# Designing a minibinder against bacterial inosine-5'-monophosphate dehydrogenase

The target is a sequence from bacterial inosine-5'-monophosphate dehydrogenase: MKHLDPISHVMTANMKTVQISQKMSEVLRVLAENQIHHVPVVDGQRLTGMISTTDIIRLNITLSNADEWSIEKVMKKNLVTIEINETVRKAAQLLSDGIFHSLPVIDRDRHLVGIITSTDLIRYLAKLC

The starting binder has 69 residues: SLPESEPPFDEEEAVRILRALRRSKDKDAVVADIRELLKRKGVSPARTDRVIDRLLEFAEDPEIAGIIS

Predicted structure:
């Protein structure tokens, strides 16, 4: 892929997040109400983790048991991220092995500024047609 | 007819098309199907050629293959 466009042209900047201090039931609500599969976990503006619907299913977390789980214990902490000044090609490289389905986008202060998913990249490719 | 600024495919269509191009033993038949689809969407013949060239390029890009596989 030859594209050098900034990822800011592709990423979802109007994303939903949860604070690490919130209850796990809030995570379930955010995922369901917004019809999204990934939600970043932040402490203020700082990215601390990510929770996916795959994590929810794998751990058998439901509305009835959700608040027995802490966000910190459920979230993935070891994240592959991308800086906002990188290109679409870099994002495609990081997602190309199929292991990760989303990339948190950070700024120079490591604040979360967006998320880029495989769907975002495919939508971008469709626009180039 | 479809305006040049409007994408000819949504995300699901693009994935289906790219998978078909990658997996088919008869890529010419897949290309013919794509031409017919674009015609039904009101895409001009000239734009259809450009779209097909881009789809063929994307289908052979290893980074895109990983995303759609």

The site spans two helical stretches of the target, Arg89 to Ser96 and Ser118 to Leu128, along with Met1 and Cys129 at the ends of its chain. The binder meets it with an N-terminal loop and helices 1, 3 and 4. All structures and outcomes here are computer predictions, not measurements. Each design is made from, and compared with, the best so far, called the incumbent.

## Helices 1 and 3

What happens when glutamate 11, in the binder's helix 1, is changed to tyrosine? The mutation is predicted to destabilize the complex. Glu11 lies against target Ile122 and Arg123 and forms a salt bridge with the arginine. With tyrosine, the binder cannot be placed reliably, perhaps because the ring is too bulky here. The starting design remains the incumbent.

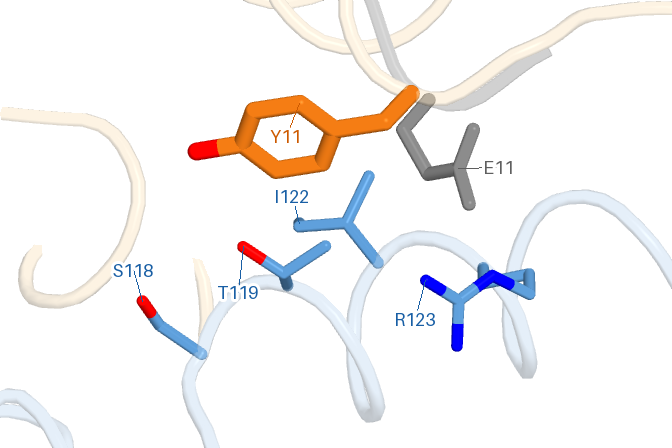
Binder glutamate 11 to tyrosine near target Ile122 and Arg123, with the old side chain gray, the new one orange and target residues blue. The close-ups each come from a single predicted structure, whose polar contacts are dashed; the text follows the consensus of the predictions, so the two can differ.

How does arginine 47 to methionine, in helix 3, fare? It brings a large predicted loss and is dropped. Arg47 hydrogen-bonds to the backbone of target Cys129. Methionine is also long and flexible but has no side-chain donor, which may be why the binder's position becomes uncertain.

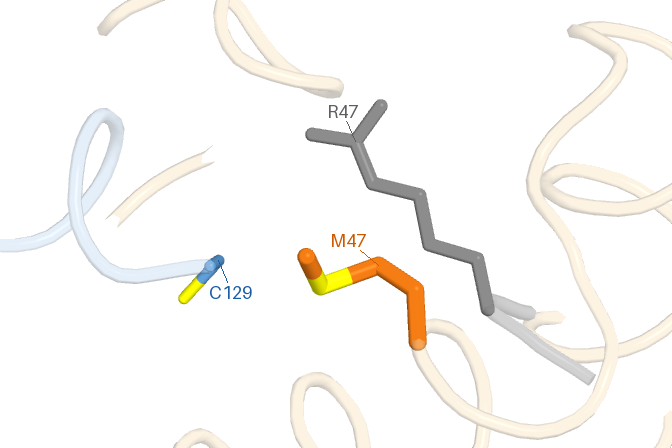
Binder arginine 47 to methionine beside target Cys129.

What about arginine 47 to phenylalanine? This is predicted to destabilize the complex greatly, so arginine stays. The ring cannot donate a hydrogen bond to target Cys129 either, and no dependable arrangement emerges. Together, the two replacements suggest that this position needs polar or charged chemistry.

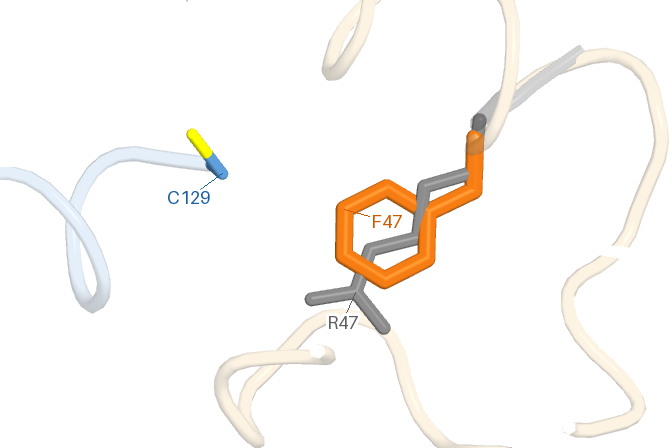
Binder arginine 47 to phenylalanine, laid onto the earlier design's pose beside target Cys129.

## Helix 4 and the neighboring helices

What does glutamate 63 to phenylalanine do in helix 4? It is predicted to stabilize the complex, and this design becomes the incumbent. Glu63 rests on target Ala92, Gln93 and Ser96 and hydrogen-bonds to Gln93. Phe63 gives up that bond but covers the same residues and reaches Arg89. This patch probably suits a nonpolar group, which is less costly than a carboxylate to remove from water.

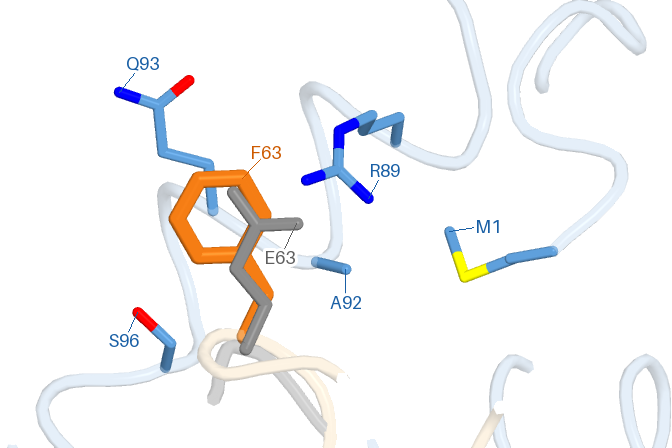
Binder glutamate 63 to phenylalanine near target Arg89, Ala92, Gln93 and Ser96.

How does the complex respond to leucine 55 to arginine, in helix 3? The predicted loss is large, and leucine is kept. Leu55 touches target Cys129, whereas the arginine design has no well-defined placement. A long, charged side chain may fit poorly where leucine makes a nonpolar contact.

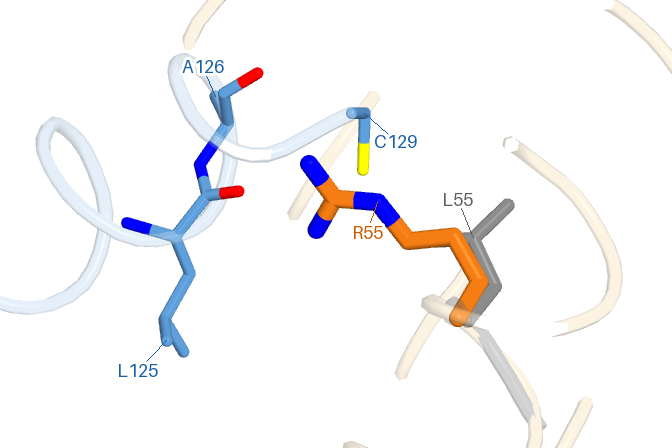
Binder leucine 55 to arginine, laid onto the earlier design's pose near target Leu125, Ala126 and Cys129.

Back in helix 1, what follows from glutamate 11 to aspartate? The mutation is predicted to destabilize the complex severely and is discarded. In the incumbent, Glu11 sits against target Thr119 and Ile122 while pairing with Arg123. Aspartate keeps the charge, yet the docking becomes unreliable. Being one carbon shorter, it may offer too little nonpolar surface to this patch.

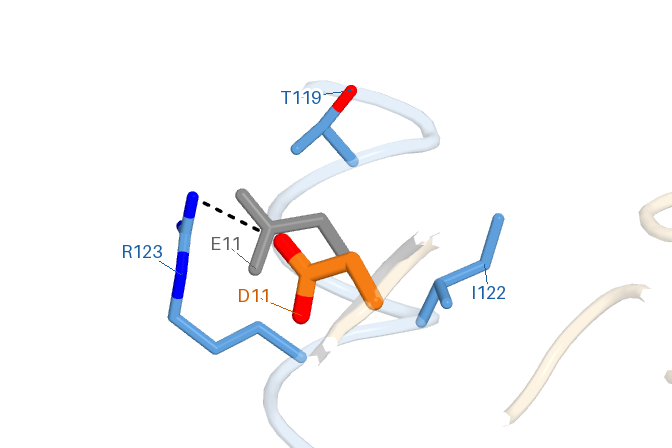
Binder glutamate 11 to aspartate near target Thr119, Ile122 and Arg123.

What if phenylalanine 58 to leucine, in helix 3, is combined with isoleucine 64 to alanine, in helix 4? The pair gives a large predicted loss, leaving the incumbent in place. Phe58 covers target Leu125 and Leu128, and Ile64 contacts Met1 and Leu125. Shrinking both plausibly strips away hydrophobic packing around Leu125, but the resulting model is too uncertain to show this, and neither mutation can be blamed alone.

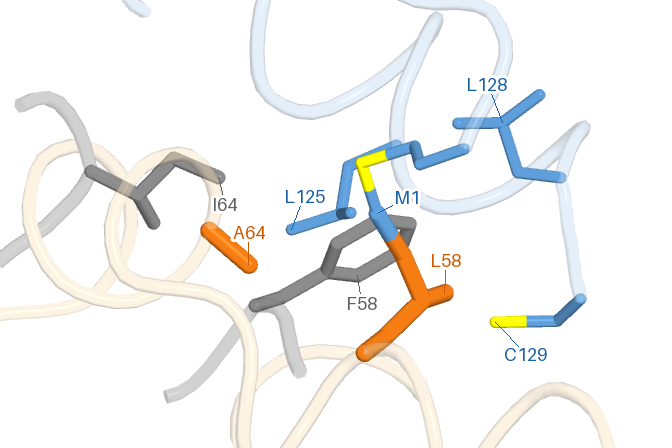
Binder phenylalanine 58 to leucine and isoleucine 64 to alanine near target Met1, Leu125 and Leu128.

Where does isoleucine 67 to arginine, in helix 4, lead? It is predicted to destabilize the complex sharply and is not kept. Ile67 nestles among target Ala92, Leu95 and Ile122. These nonpolar side chains offer a charge no partner, a likely reason that the arginine design finds no convincing fit.

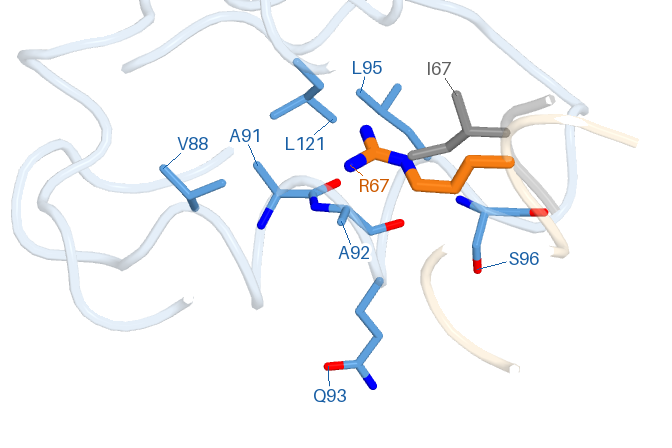
Binder isoleucine 67 to arginine, laid onto the earlier design's pose near target Ala92, Leu95 and Leu121.

One position along, what is the effect of isoleucine 68 to proline? A large predicted loss follows, so isoleucine remains. Ile68 only grazes target Ile122, too little contact to explain why the whole placement becomes doubtful. Proline lacks the backbone NH used in helical hydrogen bonds and may distort the end of helix 4.

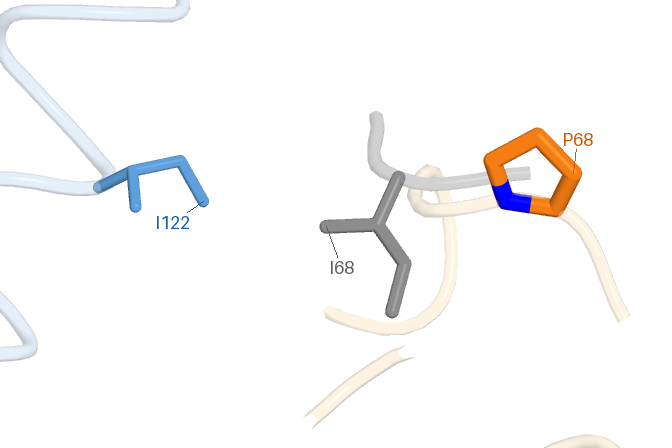
Binder isoleucine 68 to proline beside target Ile122.

## Around target Ile122 and Cys129

And what does glutamate 11 to proline do? The result is a predicted gain, and the design takes over as incumbent, carrying Phe63 with it. The salt bridge to target Arg123 disappears, but Pro11 packs against Thr119, Ile122 and Arg123. Elsewhere, binder Ile67 loses contact with Ile122.

The salt bridge therefore appears dispensable. A compact, nonpolar ring may fit better than tyrosine or either acid. Position 11 also lies near the start of its helix, where proline is generally easier to accommodate than in later turns.

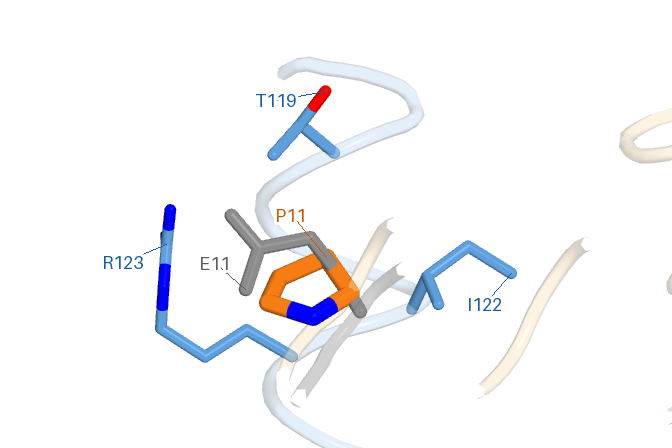
Binder glutamate 11 to proline near target Thr119, Ile122 and Arg123.

How do valine 15 to phenylalanine, in helix 1, and valine 51 to methionine, in helix 3, fare together? They are predicted to destabilize the complex heavily, and both are dropped. Val15 rests on target Ile122 and Val51 on Cys129. With the larger side chains, no trustworthy arrangement is found. Crowding is plausible, though it could arise at either position.

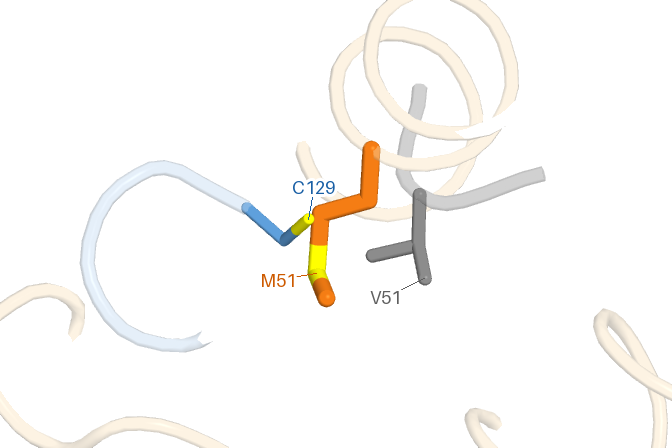
Binder valine 51 to methionine beside target Cys129.

What comes of isoleucine 68 to valine? It yields a predicted loss, and the incumbent stands. Both side chains merely brush target Ile122, and binder Ile67 even regains its contact with that residue. The contacts do not explain this result.

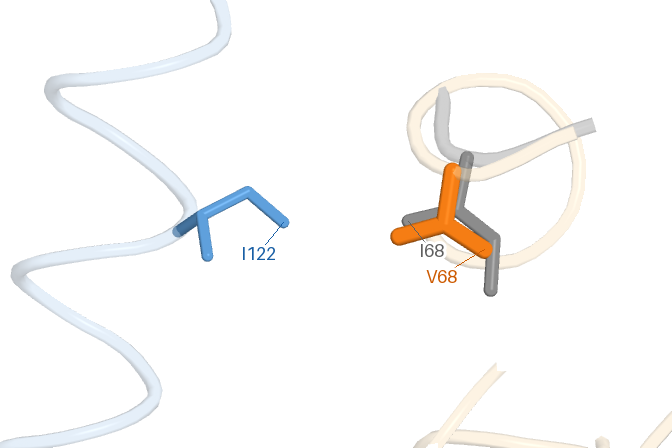
Binder isoleucine 68 to valine beside target Ile122.

## The N-terminal loop and helices 1 and 4

What changes with proline 7 to alanine, in the binder's N-terminal loop? Predicted stability is about the same, and proline is retained. Ala7 touches target Ala126 and Lys127 just as Pro7 does, so a small nonpolar side chain seems sufficient.

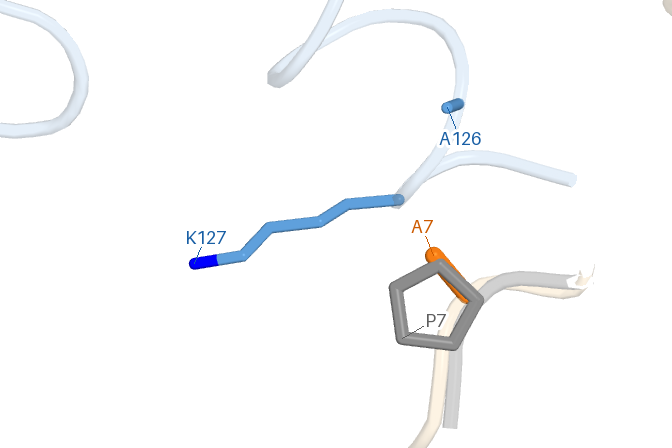
Binder proline 7 to alanine near target Ala126 and Lys127.

What about proline 8 to glutamate, in that loop, with phenylalanine 63 to tryptophan? The combination brings a large predicted loss and is set aside. Pro8 leans on target Cys129, while Phe63 covers Arg89, Ala92, Gln93 and Ser96. The new design cannot be positioned with confidence. Glutamate may loosen the loop or put a charge at a nonpolar contact, and tryptophan may be oversized, but the effects cannot be separated.

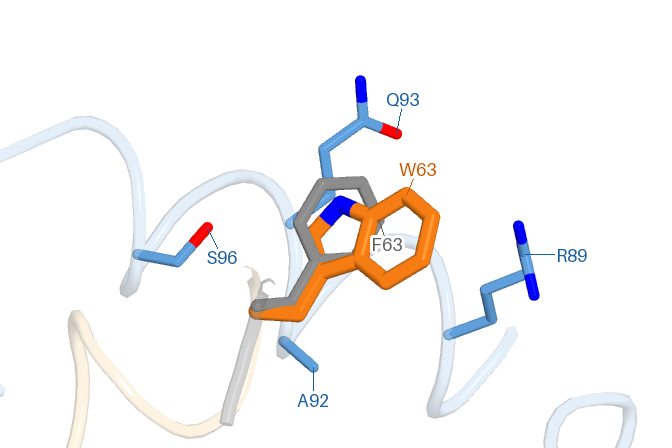
Binder phenylalanine 63 to tryptophan near target Arg89, Ala92, Gln93 and Ser96.

What results from phenylalanine 9 to tryptophan, in the loop, together with proline 11 to leucine? These are predicted to destabilize the complex greatly, so neither is carried forward. Phe9 skims target Ala126, and Pro11 sits against Thr119, Ile122 and Arg123. Their replacements leave the docking unresolved. Added bulk or the loss of proline's backbone restraint could be responsible.

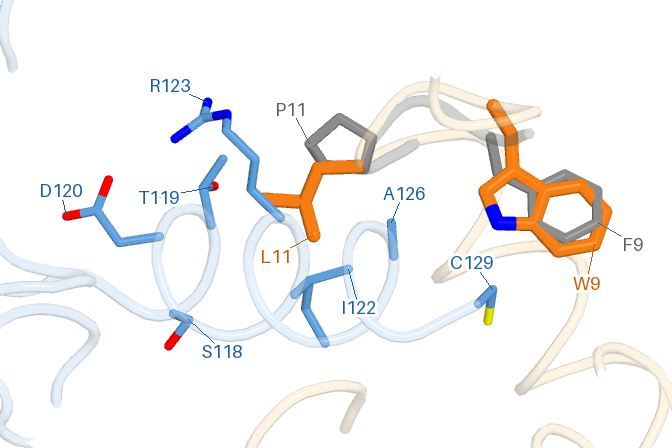
Binder phenylalanine 9 to tryptophan and proline 11 to leucine, laid onto the earlier design's pose near target Thr119, Ile122, Arg123 and Ala126.

How does helix 1 fare with alanine 14 to leucine and valine 15 to threonine? The pair is predicted to stabilize the complex, and both join Pro11 and Phe63 in the new incumbent. Ala14 hardly reaches target Ile122, whereas Leu14 spreads across Ile122, Leu125 and Ala126. Thr15 only brushes Ile122, where Val15 packs, and binder Ile67 returns to that residue. Leucine's wider nonpolar coverage is a plausible explanation, but no design isolates it.

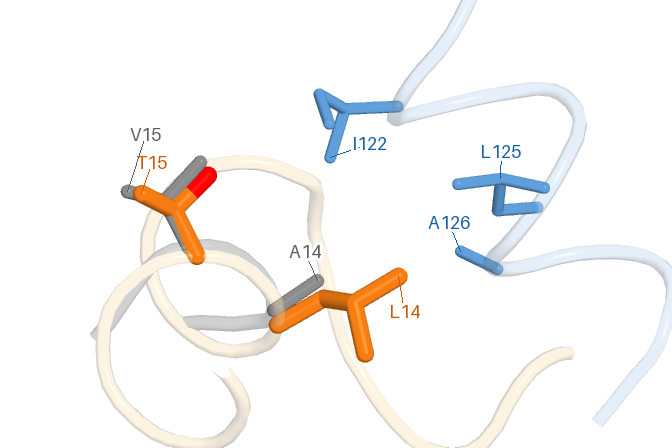
Binder alanine 14 to leucine and valine 15 to threonine near target Ile122, Leu125 and Ala126.

## Helices 3 and 4

What happens with phenylalanine 58 to threonine and phenylalanine 63 to tyrosine? There is little predicted change, and the incumbent stays. Thr58 leaves target Leu128 and keeps only a glancing contact with Leu125, while binder Ile67 slips off Ile122. Tyr63 covers Arg89, Ala92, Gln93 and Ser96, as Phe63 does. The ring at 58 seems replaceable in this setting, although opposing effects could be canceling out.

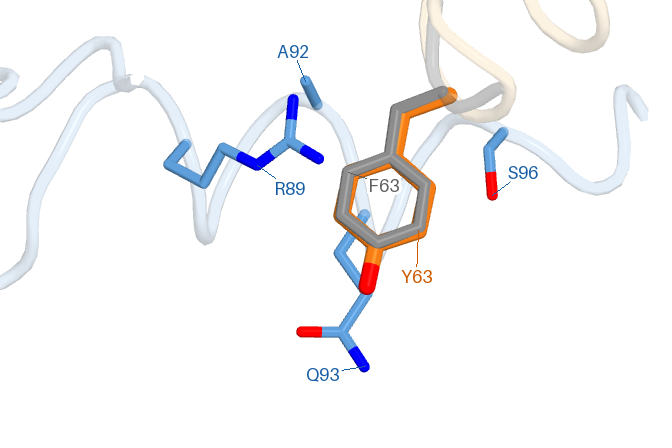
Binder phenylalanine 63 to tyrosine near target Arg89, Ala92, Gln93 and Ser96.

What does phenylalanine 63 to isoleucine do? The prediction is essentially unchanged, so phenylalanine is kept. Ile63 holds target Ala92 and Gln93 but loses Arg89 and Ser96, and binder Ile68 now packs against Ile122. Nonpolar contact around Ala92 and Gln93 may matter more than an aromatic ring.

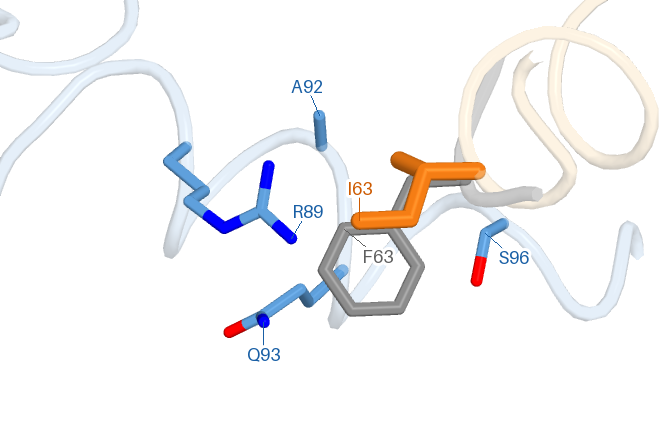
Binder phenylalanine 63 to isoleucine near target Arg89, Ala92, Gln93 and Ser96.

How does glutamate 57 to aspartate, in helix 3, compare? It gives no clear predicted gain or loss, and glutamate stays. Glu57 touches target Met1 and hydrogen-bonds to its backbone, while the shorter Asp57 makes no consistent contact with the target. That interaction appears to contribute little.

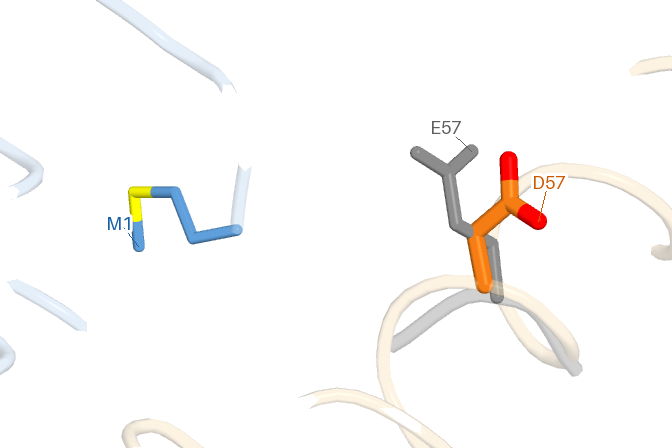
Binder glutamate 57 to aspartate beside target Met1.

## The whole interface

The best design overall carries glutamate 11 to proline, alanine 14 to leucine, valine 15 to threonine and glutamate 63 to phenylalanine. It shows a large predicted gain over the start, with a confidently modelled interface.

Its sequence is: SLPESEPPFDPEELTRILRALRRSKDKDAVVADIRELLKRKGVSPARTDRVIDRLLEFAEDPFIAGIIS

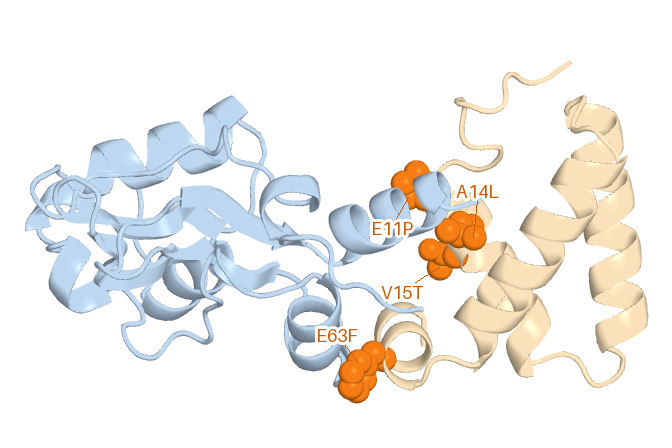
The final complex, with the target pale blue, the binder pale orange and side chains that differ from the start as orange spheres.

The predictions favor nonpolar coverage of the target's helices. On the binder, that means a compact proline at 11 against target Thr119, Ile122 and Arg123, and Leu14, tested only with Thr15, across Ile122, Leu125 and Ala126. Ile64 meets target Met1 and Leu125, and Ile67 fits against Ala92, Leu95 and Ile122. Position 63 favors nonpolar surface over target Ala92 and Gln93, with phenylalanine and isoleucine faring alike.

At the target's C-terminal end, the predictions favor keeping binder Arg47 as a hydrogen-bond donor to the Cys129 backbone, with Pro8 and Val51 packed alongside. Binder Arg54 bonds to the backbone of target Leu128, and binder Asp61 pairs with target Arg89, though neither is tested by mutation. Binder positions 7 and 57 tolerate smaller side chains.

The predictions disfavor arginine at binder positions 55 and 67, methionine or phenylalanine at 47, tyrosine or aspartate at 11, and proline or valine at 68. They also argue against shrinking 58 and 64 together, and against the larger side chains tried in pairs at 15 and 51, 8 and 63, and 9 and 11.